Researcher: The surface this nanobody covers is a patch made mostly of loops, on a thioesterase domain-containing protein from Alphaproteobacteria.

The target sequence is: MSAPRTAIGQAMELPPYAEWLGCSIDWVDDTPQLVMPFGEHVMGWPGLLQGGAIAGLLEVAGIAALTHRLAGEGTARIKPVTITTNYLRTGRDRHPTRAVGVILRLGQRTANVEAVAWQEDRDQPIATARLNYRILRG

The starting nanobody is: QVQLQESGGGLVQPGGSLRLSCIASGRTFTLNVMGWFRQVPGKERTFVSGIVWDDDYTYYVNSVKGRFTISRDRAKNTVYLQMNSLKPEDTAVYYCAADDSDTGIDYWGQGTQVTVSS

The two are predicted to dock like this:
């Protein structure tokens, strides 16, 4: 299994808990889509996803989108500032959970990203987040 | 800070029915999931059934599917477990469980005994 990489082949830096969540990246139209398998490590109740795991997945999706977008712009560090999570429905077993970040605004020192998580149907997400990041360039 | 009170346990013959109730009370809280576990002496508590409070999703351990039905009354913060076609292997102490966050089970009741025997 190869490490995640940007469109120009650079290694993608993800927060350490992406590995704990068991995330992999599925590249869809050169866009990183996070995939988190269902397992005991992400359950709260038997058979249900823990909300902290969903929130973590959404943040990883935002970082992946920004890391991909900033590829080739030199060394940039992405620091989370705020995350606001809206839980829409409970995640359930027997399905992986997918997430993607959508960059709403990218400036020199800040970025605003919306992340969406779903299991079977992207048009029926289980959660969304609004994420604000600081970008440290150089 | 949430207290759970079970009721409705008792002695019943095989094939009979019981209805368990669990009311959640306490300081201000927002329920996320409620459900039932059961415990046979000398063994760990095991999941029986759960209900997600706001989207009305219910689910069950395989051994009780078709015989047990979980439901709730939002106005009373109460969950019910209708237990039909009871078998001796359903004999256990039944515990109500709940959370008010997405981090897992936060609260447990004291338990109610269900005994199925002739």
């Amino acid at each position: 299994m190869s490490a995640p990489r940007t469109a120009i082949g650079q290694a993608m830096e993800l927060p350490p808990y992406a590995e704990w969540l068991g995330c992999s990246i599925d590249w869809v139209d050169d866009t990183p889509q996070l995939v988190m398998p269902f397992g005991e490590h992400v359950m709260g109740w038997p058979g249900l996803l823990q909300g902290g795991a969903i929130a973590g997945l959404l943040e990883v999706a935002g970082i992946a989108a920004l890391t991909h977008r900033l590829a080739g712009e030199g060394t940039a560090r992405i620091k989370p500032v705020t995350i606001t999570t809206n839980y829409l429905r409970t995640g359930r077993d027997r399905h992986p959970t997918r997430a993607v970040g959508v960059i709403l605004r990218l400036g020199q020192r800040t970025a605003n990203v919306e992340a969406v998580a779903w299991q079977e149907d992207r048009d029926q997400p289980i959660a969304t987040a609004r994420l604000n990041y600081r970008i440290l360039r150089g | 800070q949430v207290q759970l009170q079970e009721s409705g346990g008792g002695l019943v013959q095989p094939g009979g029915s019981l209805r368990l109730s669990c009311i959640a009370s306490g300081r201000t809280f927002t329920l996320n999931v409620m459900g039932w576990f059961r415990q046979v002496p000398g063994k760990e508590r095991t999941f029986v059934s759960g209900i997600v409070w706001d989207d009305d999703y219910t689910y069950y351990v395989n051994s009780v599917k078709g015989r047990f039905t979980i439901s709730r009354d939002r106005a009373k913060n109460t969950v019910y477990l209708q237990m039909n076609s009871l078998k001796p292997e359903d004999t256990a102490v039944y515990y109500c469980a709940a959370d008010d966050s997405d981090t897992g089970i936060d609260y447990w009741g004291q338990g109610t005994q269900v005994t199925v025997s002739s």

Modeller: Every structure and binding effect here is computed, not measured. Numbering runs sequentially along each chain rather than by an antibody scheme, and residues belong to the binder unless I mark them as the target's.

Researcher: What's the likely effect of S101Q/D102A in CDR3?

Modeller: Likely a gain in binding, so both are kept. Position 102 retains its backbone hydrogen bond with target G51, which needs no particular side chain, and the uncharged alanine now rests against target Y87. Position 101 has no steady contact before or after, but the credit can't be divided.

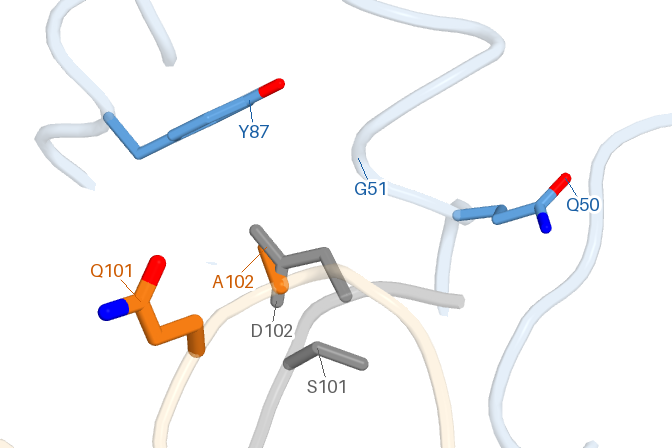
S101Q/D102A is shown with old side chains in gray, new ones in orange, and target Q50, G51 and Y87 in blue. Only one of the repeated predictions is pictured each time, with dashes for its possible hydrogen bonds; the discussion ignores those that don't recur across predictions.

Researcher: For D99Y, also in CDR3, which way does binding move?

Modeller: Upward in the prediction, and it carries forward. The aspartate hydrogen-bonds to target W45, whereas tyrosine lies against target G44, W45 and L48, a largely nonpolar patch that plausibly suits a ring. The pose shifts too: N32 and D54 gain hydrogen bonds to target T90, while A102 loses its backbone bond.

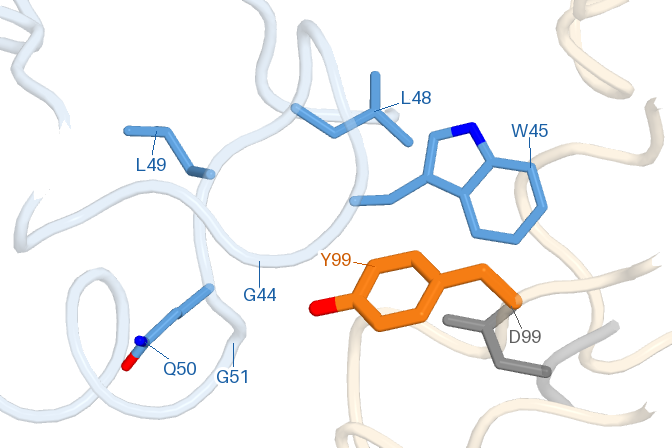
D99Y is shown with target G44, W45 and L48.

Researcher: Suppose someone swaps in V33I/V52D/A97M, one in each CDR. Is that an upgrade?

Modeller: No, a large predicted downgrade. In the best design so far, V33 touches target W45 and L48, V52 target T90, and A97 target W45. The mutant can't be placed reliably, so crowding or a buried charge is only a guess.

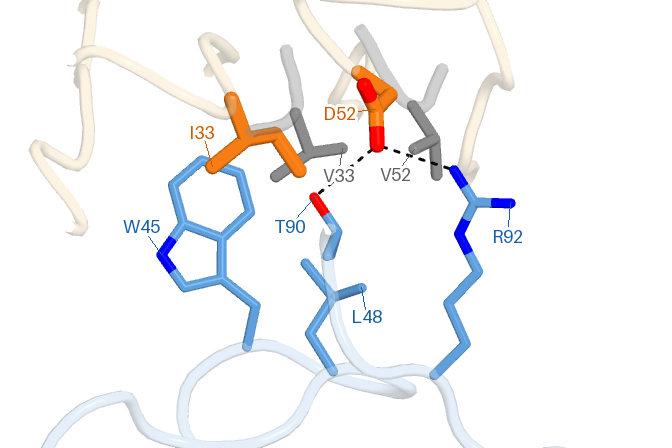
V33I and V52D are shown with target W45, L48, T90 and R92.

Researcher: Statement: D54E in CDR2 would impair recognition of the target. True?

Modeller: Not true; recognition is predicted to improve, and E54 stays. Glutamate preserves the hydrogen bonds to the side chain and backbone of target T90, nestles against that residue, and adds a salt bridge to target R92. Its extra methylene probably supplies the reach.

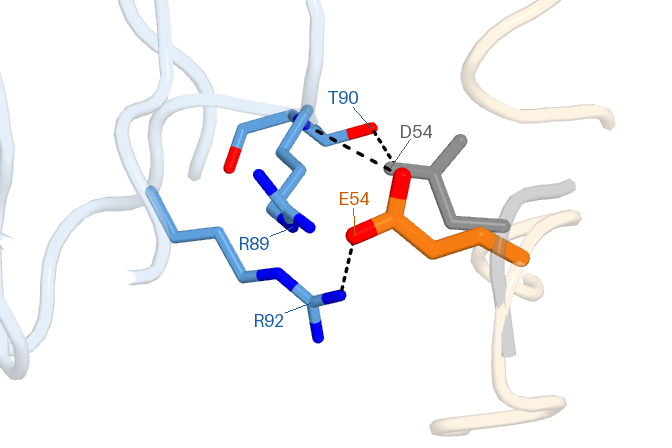
D54E is shown with target R89, T90 and R92.

Researcher: Quick check on G35S in CDR1: gain, loss, or wash?

Modeller: A large predicted loss, so this mutant is dropped. Glycine only grazes target W45, while serine presses against it. Meanwhile, framework F37 leaves target P46, and Y59 loses its hydrogen bonds to target W45 and P46. In this background, the added side chain seems to unsettle its neighbours.

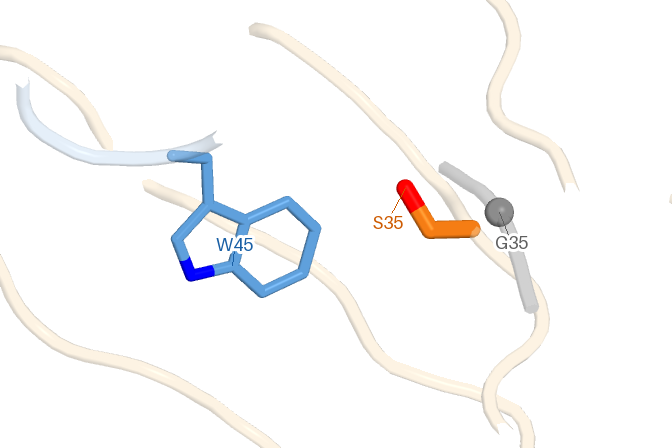
G35S is shown with target W45.

Researcher: How does Y59L in CDR2 stack up against the best design so far?

Modeller: Behind it on predicted binding. Tyrosine hydrogen-bonds to target W45 and the backbone of target P46. Leucine touches target L48 instead and has no hydroxyl for those bonds, which may explain the loss. F37 also parts from target P46.

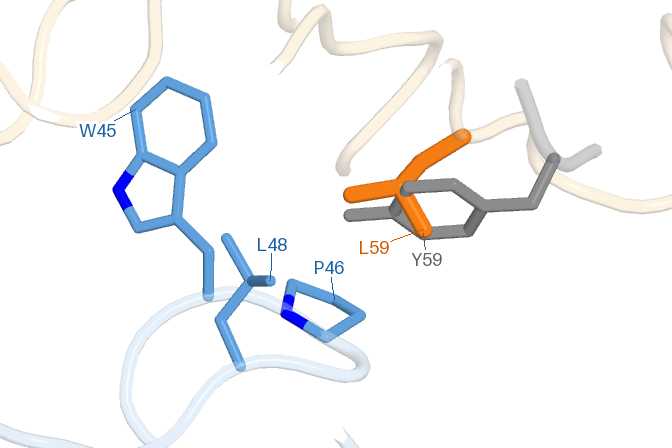
Y59L is shown with target W45, P46 and L48.

Researcher: What's the likely effect of D55M/Y57F in CDR2?

Modeller: Likely a large loss in binding. Beforehand, D55 forms a salt bridge with target R92 and Y57 leans on target R94; afterwards, no trustworthy binding arrangement emerges. Removing an acid beside arginine is a plausible cause, but the tyrosine hydroxyl disappears with it.

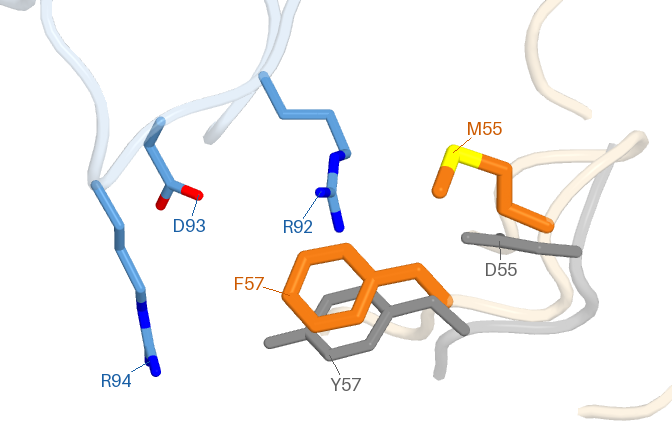
D55M/Y57F is shown with target R92, D93 and R94.

Researcher: For V52I in CDR2, what's the direction of any change?

Modeller: Upward: modelled binding improves, and I52 is kept. Valine at this stage contacts target R92, and isoleucine reaches target L48 as well. One more carbon appears to fill the space between the two target loops.

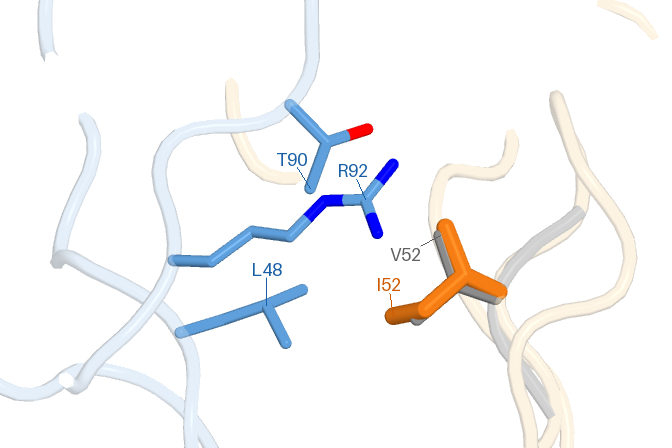
V52I is shown with target L48, T90 and R92.

Researcher: Would swapping in V33Y/Y99W, in CDR1 and CDR3, be an upgrade?

Modeller: No, a steep downgrade in predicted binding. Both larger residues retain their nonpolar contacts, and Y33 adds a hydrogen bond to the backbone of target P46. But Y59 loses its bond there, F37 leaves that proline, and position 99 loses a bond to the backbone of target L49. Together the rings may be too bulky.

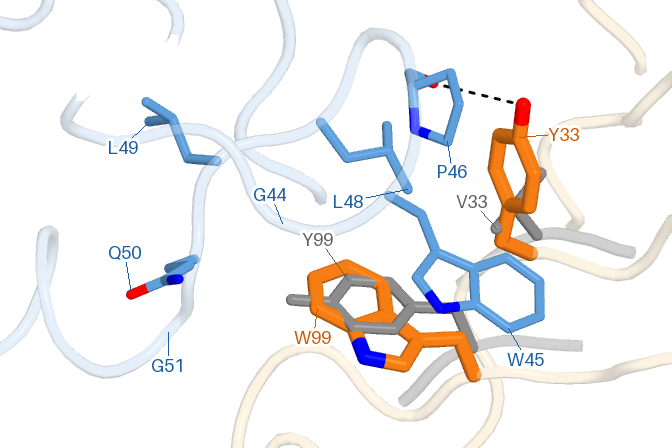
V33Y/Y99W is shown with target W45, P46, L48 and L49.

Researcher: Statement: A102P in CDR3 would impair recognition. True?

Modeller: Not true; predicted recognition stays about steady, and A102 remains. Alanine and proline both sit against target Y87, so either compact nonpolar residue seems adequate.

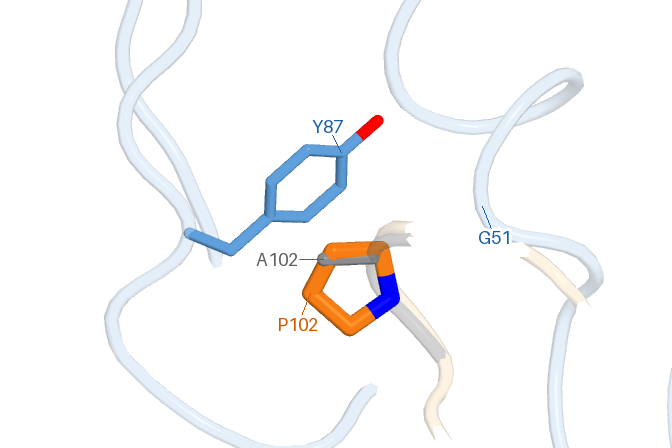
A102P is shown with target G51 and Y87.

Researcher: And A98P in CDR3: gain, loss, or wash?

Modeller: A heavy predicted loss. Either residue only brushes target W45, so local contacts don't explain it. Proline's rigid backbone may reshape the loop, since N32 and E54 lose hydrogen bonds to target T90 and F37 comes off target P46.

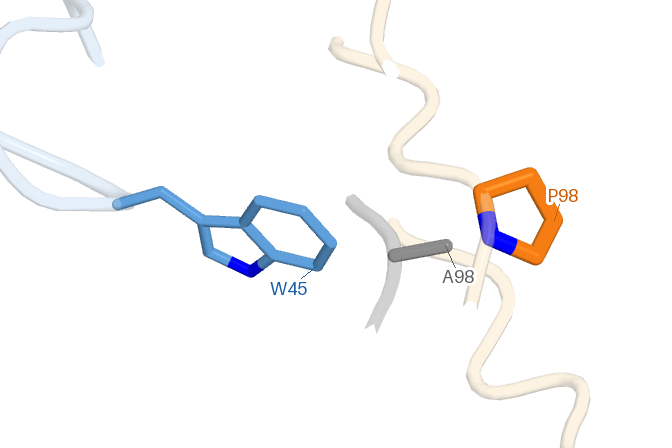
A98P is shown with target W45.

Researcher: How does V33M/A102W, in CDR1 and CDR3, compare with the best design so far?

Modeller: Behind it in computed binding. The bigger side chains find no new partners: target W45 and L48 for position 33, target Y87 for 102. Y59 shifts toward target G47 and D93, and F37 loses target P46. Added bulk at either position could be responsible.

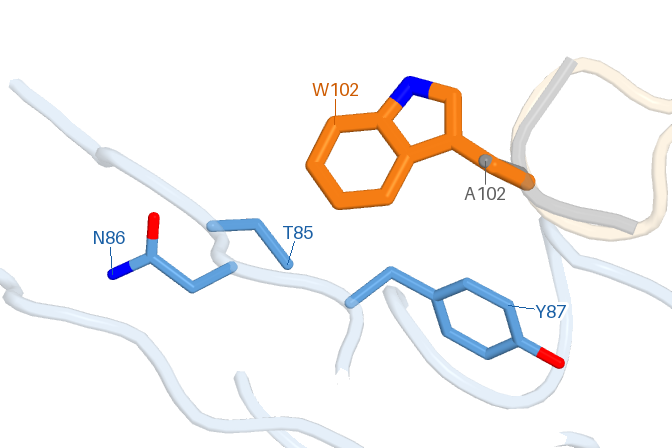
A102W is shown with target T85, N86 and Y87.

Researcher: What's the likely effect of I105V in CDR3?

Modeller: Likely no real change, so I105 stays. Its contact with target W45 is absent after D99Y, and valine makes no lasting contact either.

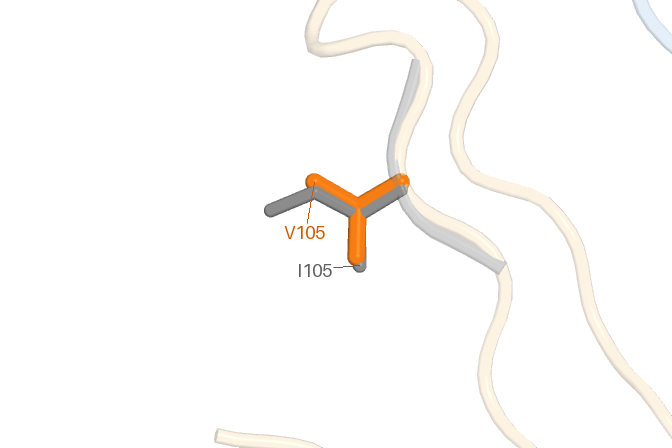
I105V is shown with no target residue near enough to draw.

Researcher: For F29S/G35S/W53L, across CDR1 and CDR2, which way does binding go?

Modeller: Upward in the prediction, and all three are kept. Where glycine hardly reaches target W45, S35 touches it and hydrogen-bonds to it, while D106 and framework W108 close in. Y59 gives up its bond to that tryptophan, but both it and F37 hold on to target P46.

G35S without these partners fares much worse, so context matters. Positions 29 and 53 have no steady target contact before or after and may act indirectly, though V52I is also present now.

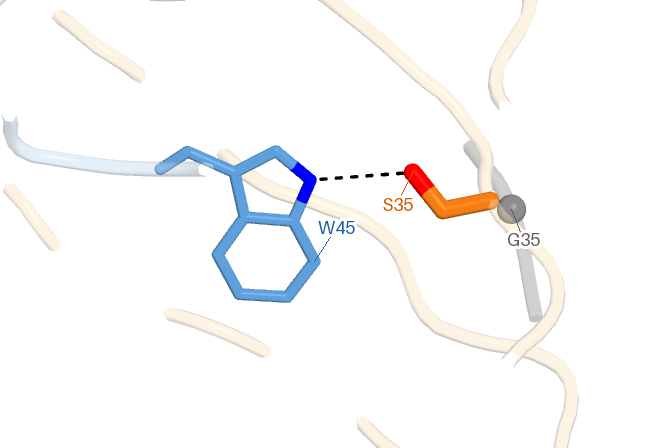
G35S is shown with target W45.

Researcher: Suppose someone swaps in Y57G/Y99L, in CDR2 and CDR3. An upgrade?

Modeller: No, a large predicted downgrade. Y99 spans target G44, W45 and L48, while leucine reaches only the tryptophan. Y57 merely skims target R92, and glycine makes no steady contact. The S35 hydrogen bond and F37's contact with target P46 also vanish. Reduced coverage, a looser CDR2, or both could be the cause.

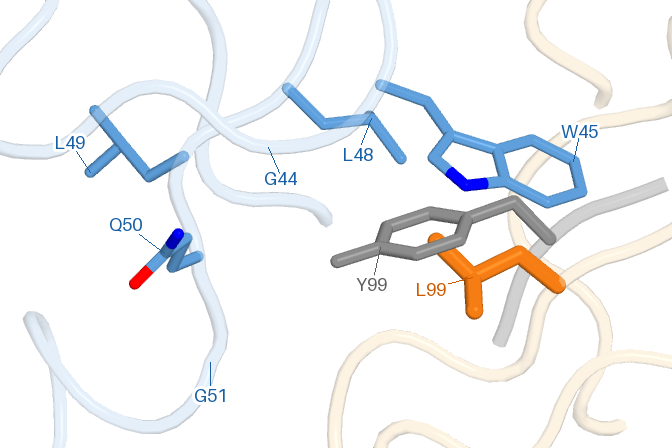
Y99L is shown with target G44, W45 and L48.

Researcher: Which design comes out best overall?

Modeller: The one carrying F29S/G35S/V52I/W53L/D54E/D99Y/S101Q/D102A. It is predicted to bind far better than the start, with a confidently modelled interface.

Its sequence is: QVQLQESGGGLVQPGGSLRLSCIASGRTSTLNVMSWFRQVPGKERTFVSGIILEDDYTYYVNSVKGRFTISRDRAKNTVYLQMNSLKPEDTAVYYCAAYDQATGIDYWGQGTQVTVSS

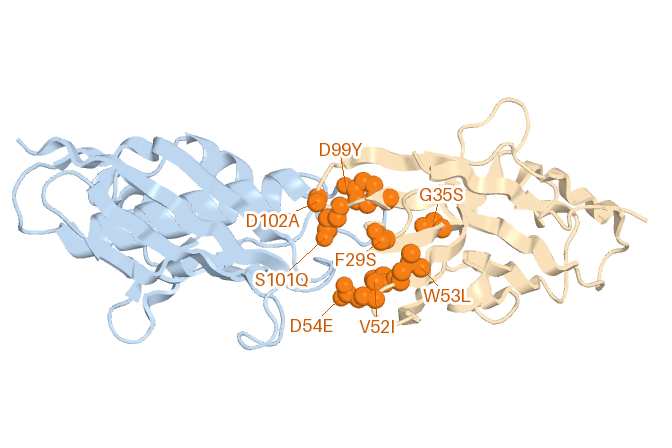
The whole final complex is shown with the target in pale blue, the binder in pale orange, and side chains that differ from the start as orange spheres.

Researcher: What does this target want from a binder?

Modeller: The predictions favor enclosing target W45 with V33, F37, A97, Y99, D106 and W108. Tyrosine suits position 99, while a hydrogen-bonding serine at 35 depends on its background. Next door, they favor the aromatic F37, F47 and Y59 around target P46, with the tyrosine hydroxyl bonding to its backbone.

At the other loop, around target T90 and R92, they favor polar N32, acids at 54 and 55, the longer glutamate at 54, and a nonpolar isoleucine at 52 that also reaches target L48. In CDR3, Q101 ends up hydrogen-bonding to the target backbone at L49, G51 and G91, and a compact residue at 102 suffices against target Y87.

They disfavor proline at 98, leucine at 59, and the combinations that enlarge V33, replace Y99 or remove D55, although those combinations isolate no single culprit. Above all, they argue against adding contacts at the expense of target P46: every losing mutant with an interpretable pose pulls F37 away from it.